# Antibody mutations against a putative phosphoribosylformimino-5-aminoimidazole carboxamide ribotide isomerase

The surface this antibody Fv covers is a largely hydrophobic patch, formed by the target's N-terminal segment, nearby strands, a short loop and a tryptophan from a helix. The target is a putative phosphoribosylformimino-5-aminoimidazole carboxamide ribotide isomerase from Pseudomonadota. However plausible they seem, all structures and binding effects here are predictions, not measurements.

Target sequence: MPIPSAIKLHKASKTLELRYGEQSYQLSAEFLRVHSPSAEVQGHGKPILQTGKLNVGLERIEPAGNYALKLCFDDGHDSGLYTWEYLYELATRQDQLWAEYLTQLSAAGQSRDPNESVVRLIL

Starting design: VH: EVQLVESGAEVKKPGSSVKVSCKASGYTFPLNSYHWVRQAPGQGLEWMGGIEPLIDQTYYAQKFQGRVTITADESTSTAYMELSSLRSEDTAVYYCARGDGNKPDVLDVWGQGTTVTVSS VL: QSALTQPASVSGSLGQSVTISCTGTSSDIGGKNPVSWYQQHPGKAPNLMIYESNRASGVSNRFSGSKSGNTASLTISGLQAEDEADYYCSSVARRNVFVFGGGTKLTVL

This is the structural model for those sequences.
Amino acid sequence: MPIPSAIKLHKASKTLELRYGEQSYQLSAEFLRVHSPSAEVQGHGKPILQTGKLNVGLERIEPAGNYALKLCFDDGHDSGLYTWEYLYELATRQDQLWAEYLTQLSAAGQSRDPNESVVRLIL
Amino acid sequence: EVQLVESGAEVKKPGSSVKVSCKASGYTFPLNSYHWVRQAPGQGLEWMGGIEPLIDQTYYAQKFQGRVTITADESTSTAYMELSSLRSEDTAVYYCARGDGNKPDVLDVWGQGTTVTVSS
Amino acid sequence: QSALTQPASVSGSLGQSVTISCTGTSSDIGGKNPVSWYQQHPGKAPNLMIYESNRASGVSNRFSGSKSGNTASLTISGLQAEDEADYYCSSVARRNVFVFGGGTKLTVL
Repeated sequence: MPIPSAIKLHKASKTLELRYGEQSYQLSAEFLRVHSPSAEVQGHGKPILQTGKLNVGLERIEPAGNYALKLCFDDGHDSGLYTWEYLYELATRQDQLWAEYLTQLSAAGQSRDPNESVVRLIL
Repeated sequence: EVQLVESGAEVKKPGSSVKVSCKASGYTFPLNSYHWVRQAPGQGLEWMGGIEPLIDQTYYAQKFQGRVTITADESTSTAYMELSSLRSEDTAVYYCARGDGNKPDVLDVWGQGTTVTVSS
Repeated sequence: QSALTQPASVSGSLGQSVTISCTGTSSDIGGKNPVSWYQQHPGKAPNLMIYESNRASGVSNRFSGSKSGNTASLTISGLQAEDEADYYCSSVARRNVFVFGGGTKLTVL
């Protein structure tokens, strides 16, 4: 399993940089937030579509044991532990996962913008 | 096995700086924390600061804030501590010690110590 | 930031038991933070003996640790000559911010 050799938090650009030797990936805080592995987001097997997260940033990061990174977002969400395996999946599949997320938002009539009106509740 | 090997003894004049190295072997360097603990002659252990190399996060004891700088170089698996504006009371043995990510807040491996003597 | 208080010295006879105390505050020992104990022989680096109630690898079951409130204790039973050393307790004020006790010199009579 690839493990990052370095991790940098870029608060101004709201991105997490993951380095794997000479290779580097940039993950936005919004992308990480809407893919949080926490039970709150994963809904006990029925993932809950995360909306209105456009402006979310990362406040703090902390290693958790030797197997994961805890991400603390500036909206108060800090219950997700991102395993090294999951971080690598997010990094290498981010374009596909982001496109899927945008499709889900469109299908649900929802927005990344926290100030937009909710069009309709979807089950 | 896991080892921490520190740089050799130093003799310094007051007002100068010293930089002590701590090379780690036998582990995945960036997943651990590395700390500096000094011991003046006949005195107890005094924590100075530490670093988590993976995230480049540093920690400093208030007493040393502004005089101590701790860094890490992943490519050489080495942590460094630099203490500036040296005074005679900085004469001590400087230990590096490792925190294992699976036993956070415990120093389970120690270097052999670097003796730093500050004299005129 | 905060210092942990240990007695300067304790003594015991071969085969006896001794207890070394370590008193902190609600912000370290009393704050659910782990307590660890280190043994240091003259001229040597410290060596981890106890973390919380667990013995480090290879440490004799004669060594045990406990805590109550703001006070931690190291108990050494069946004292042997090689137990003569300095003992330090440690805790944290927060993640990766260590505090040490002043050390206790154990003399085996």

Antibody residues carry H: or L: for the heavy or light chain, and target residues have no prefix. Numbering is sequential along each chain.

Initially, H:Leu31 in CDR-H1 rests against Ile3 and Trp84. In CDR-H2, H:Leu54 contacts Pro4, Ala6, Ile7 and Trp84 and pairs backbones with Ile7, while H:Ile55 covers Ile61 and Pro63. In CDR-H3, H:Asp100 hydrogen-bonds to Asn66 and H:Asn102 lies against it. L:Arg95 in CDR-L3 meets Glu62 and hydrogen-bonds to the Pro63 backbone. Each mutant is compared with the parent sequence, the best design so far.

## H:Phe55, H:Thr102 and L:Tyr92

With phenylalanine in place of H:Ile55, threonine in place of H:Asn102 and tyrosine in place of L:Val92, computed binding goes down sharply. The isoleucine and asparagine both contact the target, whereas the valine has no steady partner. The mutant cannot be placed reliably, so the cause remains open.

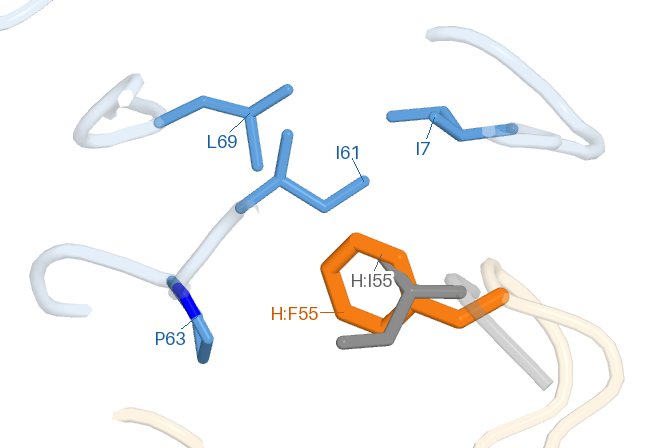
Phenylalanine (orange) in place of H:Ile55 (gray), with target residues Ile7, Ile61, Pro63 and Leu69 (blue). In every panel, a dashed line is a polar contact in that particular model; the text counts only contacts that most of the models share.

## H:Arg30, H:Thr102 and H:His105

Arginine in place of H:Pro30, threonine in place of H:Asn102 and histidine in place of H:Asp105 are together predicted to improve binding. Where proline only grazes Ser5, arginine lies against it and hydrogen-bonds to the backbone of Ile3 and Pro4. Its long reach and hydrogen-bond donors suit exposed carbonyls, and plausibly outweigh the losses: H:Asp100 gives up its bond to Asn66, and H:Leu54 leaves Pro4. H:Thr102 merely brushes Gly65 and Asn66, and position 105 stays out of steady contact. This mutant becomes the parent sequence.

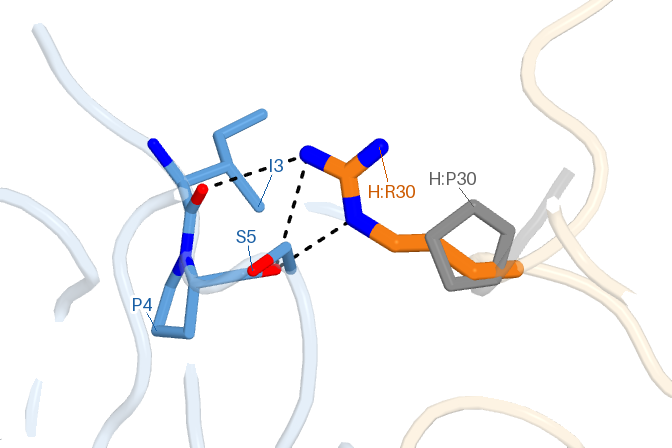
Arginine in place of H:Pro30, with Ile3, Pro4 and Ser5.

## H:Tyr31 and H:Asn102

The mutant with tyrosine in place of H:Leu31 and asparagine in place of H:Thr102 is a poorer predicted binder. Tyrosine keeps the Ile3 contact and reaches Asn66, while asparagine skims Gly65 and Tyr67. However, H:Arg30 loses its backbone hydrogen bonds, perhaps because the neighbouring ring shifts CDR-H1. Neither mutation is kept.

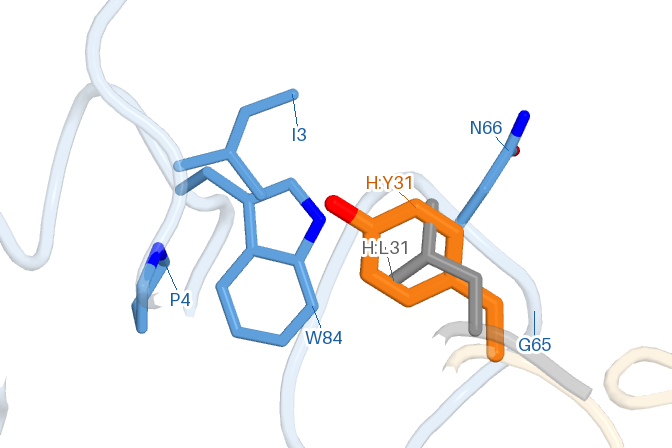
Tyrosine in place of H:Leu31, with Ile3, Pro4, Gly65, Asn66 and Trp84.

## H:Trp30, H:Thr101 and H:His102

Tryptophan in place of H:Arg30, threonine in place of H:Gly101 and histidine in place of H:Thr102 give a mutant predicted to bind far worse. No dependable complex emerges. Tryptophan probably cannot reproduce arginine's hydrogen bonds, and larger CDR-H3 residues may crowd Gly65 and Asn66, which the parent sequence touches lightly.

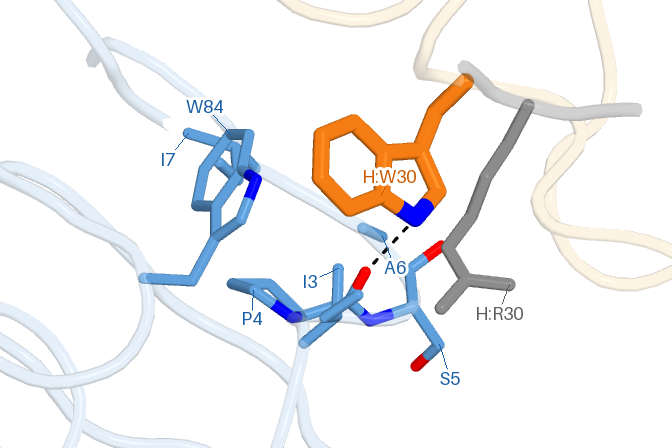
Tryptophan in place of H:Arg30, with Ile3 through Ile7 and Trp84.

## H:Pro30 and L:Thr53

Computed binding goes down with proline back in place of H:Arg30 and threonine in place of L:Ser53. Proline has no donor for the Ile3 and Pro4 backbone and again only grazes Ser5. New contacts of H:Glu52 with Pro63 and H:Ile55 with Ile7 evidently do not compensate. Neither residue at the CDR-L2 position steadily meets the target, so losing arginine is the likelier cause. The parent sequence stands.

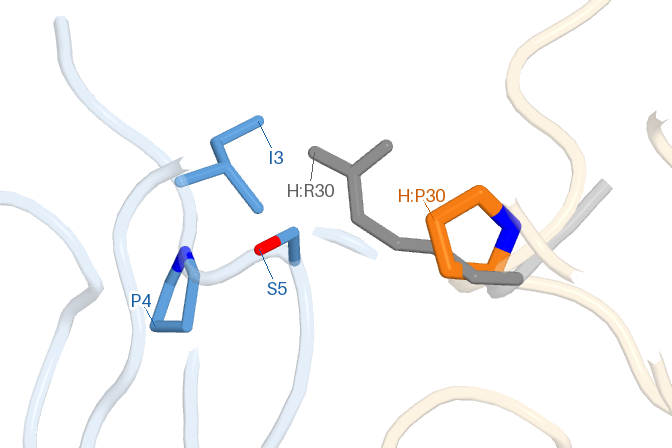
Proline in place of H:Arg30, with Ile3, Pro4 and Ser5.

## H:Ile28 and H:Ser99

Isoleucine in place of H:Thr28 and serine in place of H:Gly99 make a better predicted binder. Neither old residue has a steady contact, nor does serine, and isoleucine only just reaches Ile3. The H:Gly101 backbone gains a hydrogen bond to Asn66, suggesting an indirect effect on loop shape, though neither mutation can be credited alone. Both are carried forward.

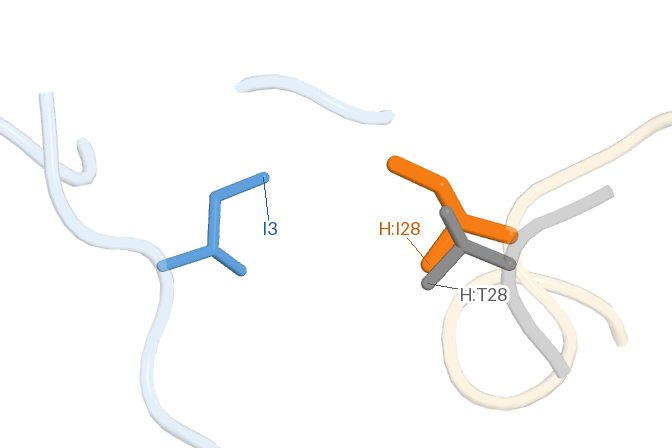
Isoleucine in place of H:Thr28, with Ile3.

## H:Ile30, H:Val55 and H:Leu100

Isoleucine in place of H:Arg30, valine in place of H:Ile55 and leucine in place of H:Asp100 are predicted to impair binding severely. The mutant's placement is uncertain. Isoleucine's side chain cannot hydrogen-bond to the target backbone, valine offers less surface to Ile61 and Pro63, and leucine puts hydrocarbon beside polar Asn66. Any of these could contribute.

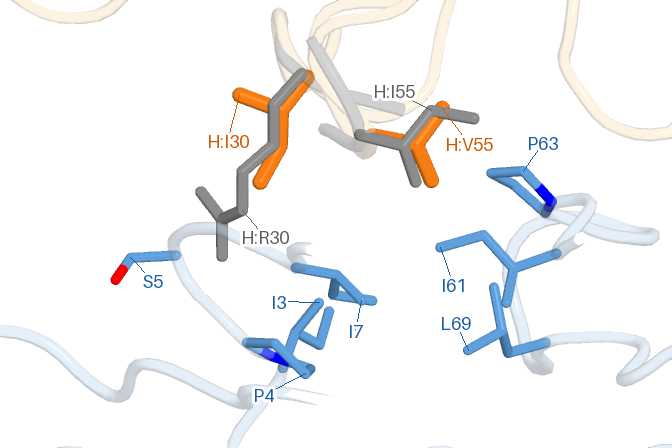
Isoleucine in place of H:Arg30 and valine in place of H:Ile55, overlaid on the parent pose, with Ile3 through Ser5, Ile7, Ile61, Pro63 and Leu69.

## H:Pro30, H:Thr100 and L:Ile30

With proline in place of H:Arg30, threonine in place of H:Asp100 and isoleucine in place of L:Gly30, the antibody is predicted to bind much worse. No trustworthy structure results. Losing arginine's hydrogen bonds probably matters again. The aspartate only brushes Asn66 and the CDR-L1 glycine has no steady contact, so their share is unclear.

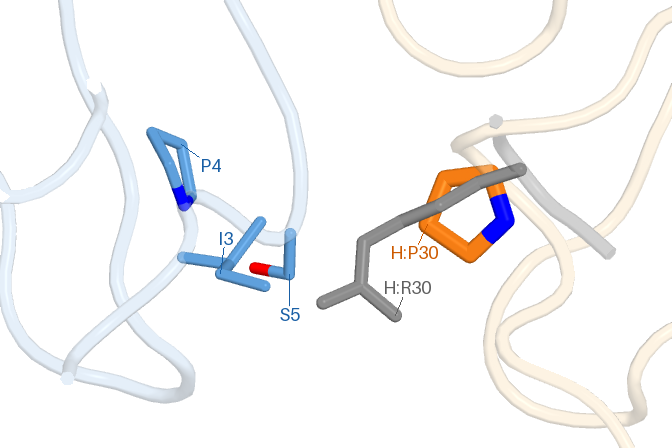
Proline in place of H:Arg30, shown with Ile3, Pro4 and Ser5.

## H:Phe52 and H:Ser101

Phenylalanine in place of H:Glu52 and serine in place of H:Gly101 yield a far poorer predicted binder, with no well-defined bound position. A ring may not fit where glutamate skims Pro63. Alternatively, the backbone bond to Asn66 may need the close approach or unusual torsion angles that glycine allows.

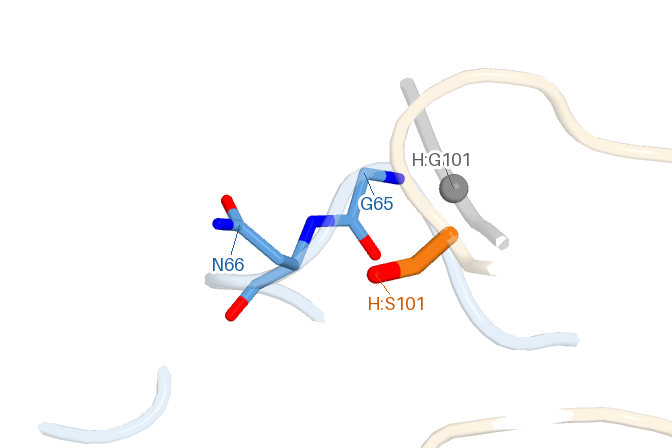
Serine in place of H:Gly101, with Gly65 and Asn66.

## H:Thr27, H:Ala33 and H:Phe55

With threonine in place of H:Tyr27, alanine in place of H:Ser33 and phenylalanine in place of H:Ile55, computed binding goes up. Phenylalanine retains Ile61 and Pro63 and adds Ile7 and Leu69, apparently filling this hydrophobic patch more fully. H:Arg30 settles against Ile3, H:Leu54 against Ala6, and H:Gly101 gains a backbone-to-backbone hydrogen bond with Gly65.

In exchange, tyrosine's packing and hydrogen bond with Asn66 disappear, and L:Arg95 releases Glu62 and Pro63. Neither H:Thr27 nor H:Ala33 makes steady contact. All three mutations enter the parent sequence. The same phenylalanine appears in the first mutant, whose decline therefore probably reflects its other mutations or its background.

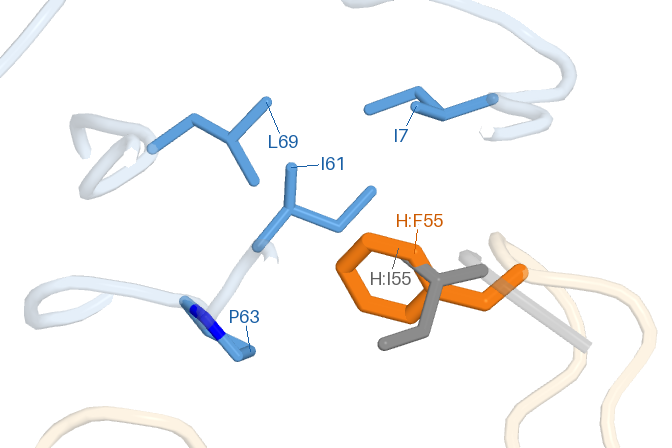
Phenylalanine in place of H:Ile55, with Ile7, Ile61, Pro63 and Leu69.

## H:Val28, H:Thr101 and H:Tyr102

Valine in place of H:Ile28, threonine in place of H:Gly101 and tyrosine in place of H:Thr102 are predicted to impair binding greatly. The complex cannot be modelled with confidence. The residues replaced at 28 and 102 make only glancing contacts, so suspicion falls on position 101, where branched threonine may disrupt the backbone bonds to Gly65 and Asn66.

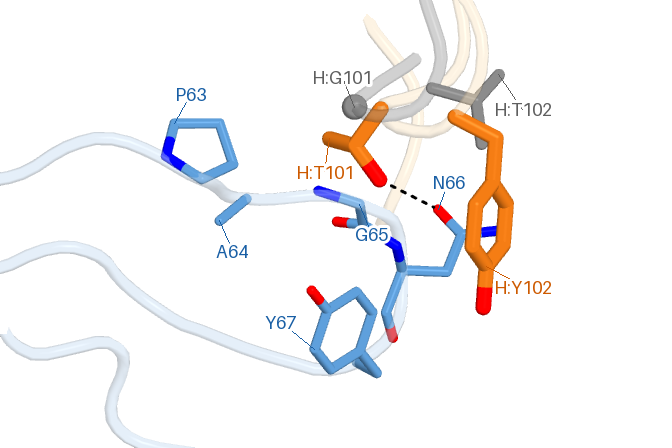
Threonine in place of H:Gly101 and tyrosine in place of H:Thr102, with Pro63 through Tyr67.

## H:Leu55 and H:Asn102

The mutant carrying leucine in place of H:Phe55 and asparagine in place of H:Thr102 is predicted to bind worse. Leucine still meets Ile7, Ile61 and Pro63 but falls short of Leu69. Asparagine brushes Gly65 and Asn66 just as threonine does, making the missing ring the more likely explanation. The parent sequence is retained.

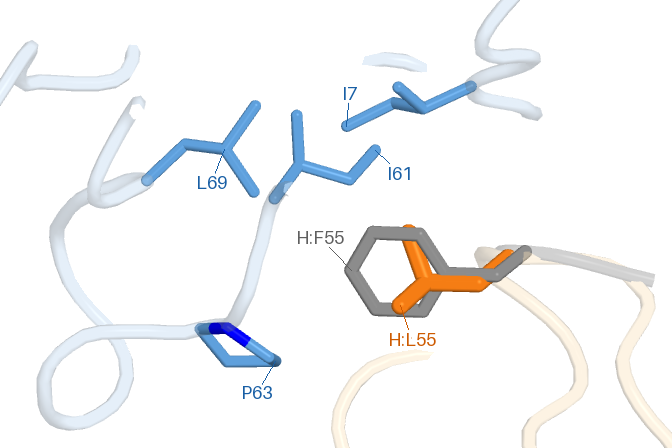
Leucine in place of H:Phe55, with Ile7, Ile61, Pro63 and Leu69.

## H:Asn31, H:Val55 and H:Phe101

With asparagine in place of H:Leu31, valine in place of H:Phe55 and phenylalanine in place of H:Gly101, computed binding goes down steeply. Without a reliable structure, the old contacts suggest several costs: a polar amide faces Ile3 and Trp84, a small side chain underfills the patch around Leu69, and a bulky ring crowds Gly65 and Asn66.

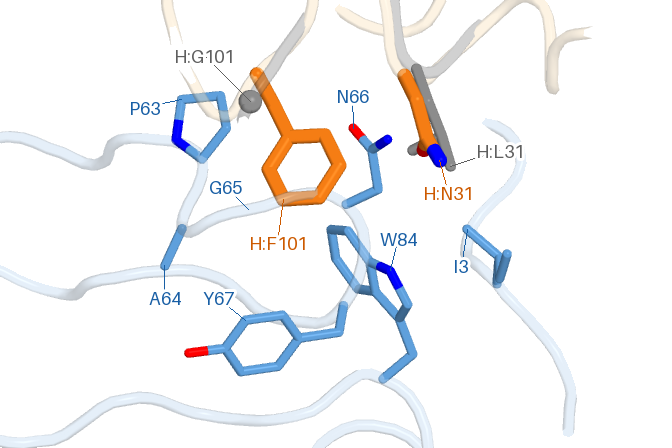
Phenylalanine in place of H:Gly101 and asparagine in place of H:Leu31, overlaid on the parent pose, with Ile3, Pro63 through Tyr67 and Trp84.

## H:Ala30, H:Asp52 and H:Arg100

Alanine in place of H:Arg30, aspartate in place of H:Glu52 and arginine in place of H:Asp100 produce a much poorer predicted binder. The antibody sits differently, with alanine against Ile7 and arginine's hold on Ile3 through Ser5 gone. Position 52 loses its light touch on Pro63. H:Asp100 lies against Asn66 and hydrogen-bonds to it in the parent sequence, but its replacement finds no steady partner. These polar contacts may help fix the orientation.

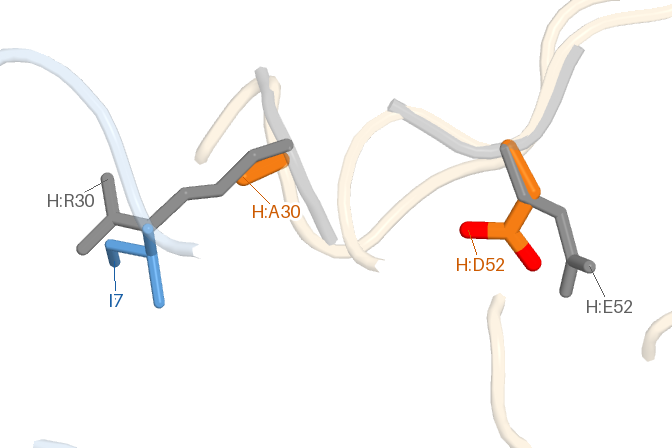
Alanine in place of H:Arg30 and aspartate in place of H:Glu52, with Ile7 and the parent antibody overlaid on the new pose.

## H:Phe30, H:Asp31 and H:Lys54

Given phenylalanine in place of H:Arg30, aspartate in place of H:Leu31 and lysine in place of H:Leu54, the mutant is predicted to bind far worse. Its bound arrangement is unresolved. Arginine's donors are removed, and charges replace the leucines covering Ile3, Ala6, Ile7 and Trp84, where burying them would probably be costly.

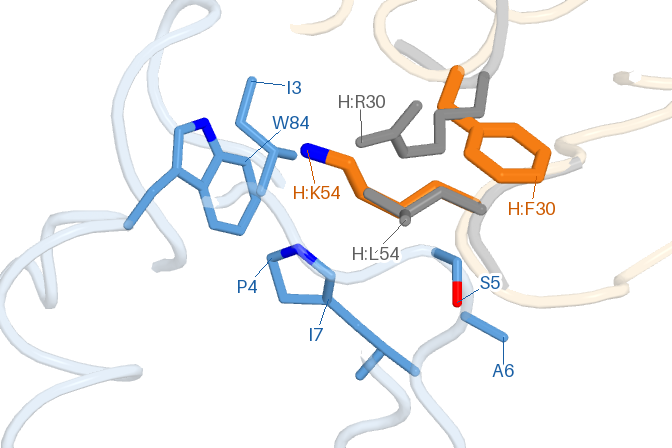
Lysine in place of H:Leu54 and phenylalanine in place of H:Arg30, overlaid on the parent pose, with Ile3 through Ile7 and Trp84.

## The retained mutations

The best design overall carries H:Thr27, H:Ile28, H:Arg30, H:Ala33, H:Phe55, H:Ser99, H:Thr102 and H:His105. It is predicted to bind far better than the starting design, with a confidently modelled interface.

Final design: VH: EVQLVESGAEVKKPGSSVKVSCKASGTIFRLNAYHWVRQAPGQGLEWMGGIEPLFDQTYYAQKFQGRVTITADESTSTAYMELSSLRSEDTAVYYCARSDGTKPHVLDVWGQGTTVTVSS VL: QSALTQPASVSGSLGQSVTISCTGTSSDIGGKNPVSWYQQHPGKAPNLMIYESNRASGVSNRFSGSKSGNTASLTISGLQAEDEADYYCSSVARRNVFVFGGGTKLTVL

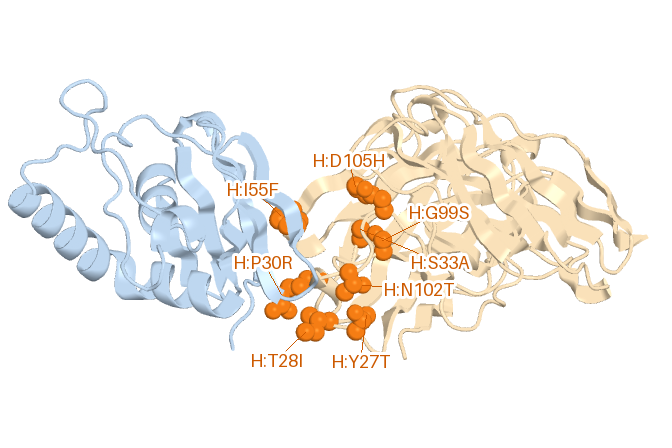
The final complex, with the target pale blue, the antibody pale orange and side chains that differ from the start as orange spheres.

The predictions favor an interface carried by the heavy chain, although mutations come in groups and individual roles are inferred. The hydrophobic centre suits H:Leu31 against Ile3 and Trp84, H:Leu54 against Ala6, Ile7 and Trp84 with its backbone paired to Ile7, and aromatic H:Phe55 spanning Ile7, Ile61, Pro63 and Leu69. Around it, they favor hydrogen bonds: H:Arg30 to the Ile3 and Pro4 backbone, H:Asp100 to Asn66, and the H:Gly101 backbone to Gly65 and Asn66. They argue against replacing that arginine, adding a side chain at H:Gly101, shrinking H:Phe55, or putting polar or charged residues in place of the leucines.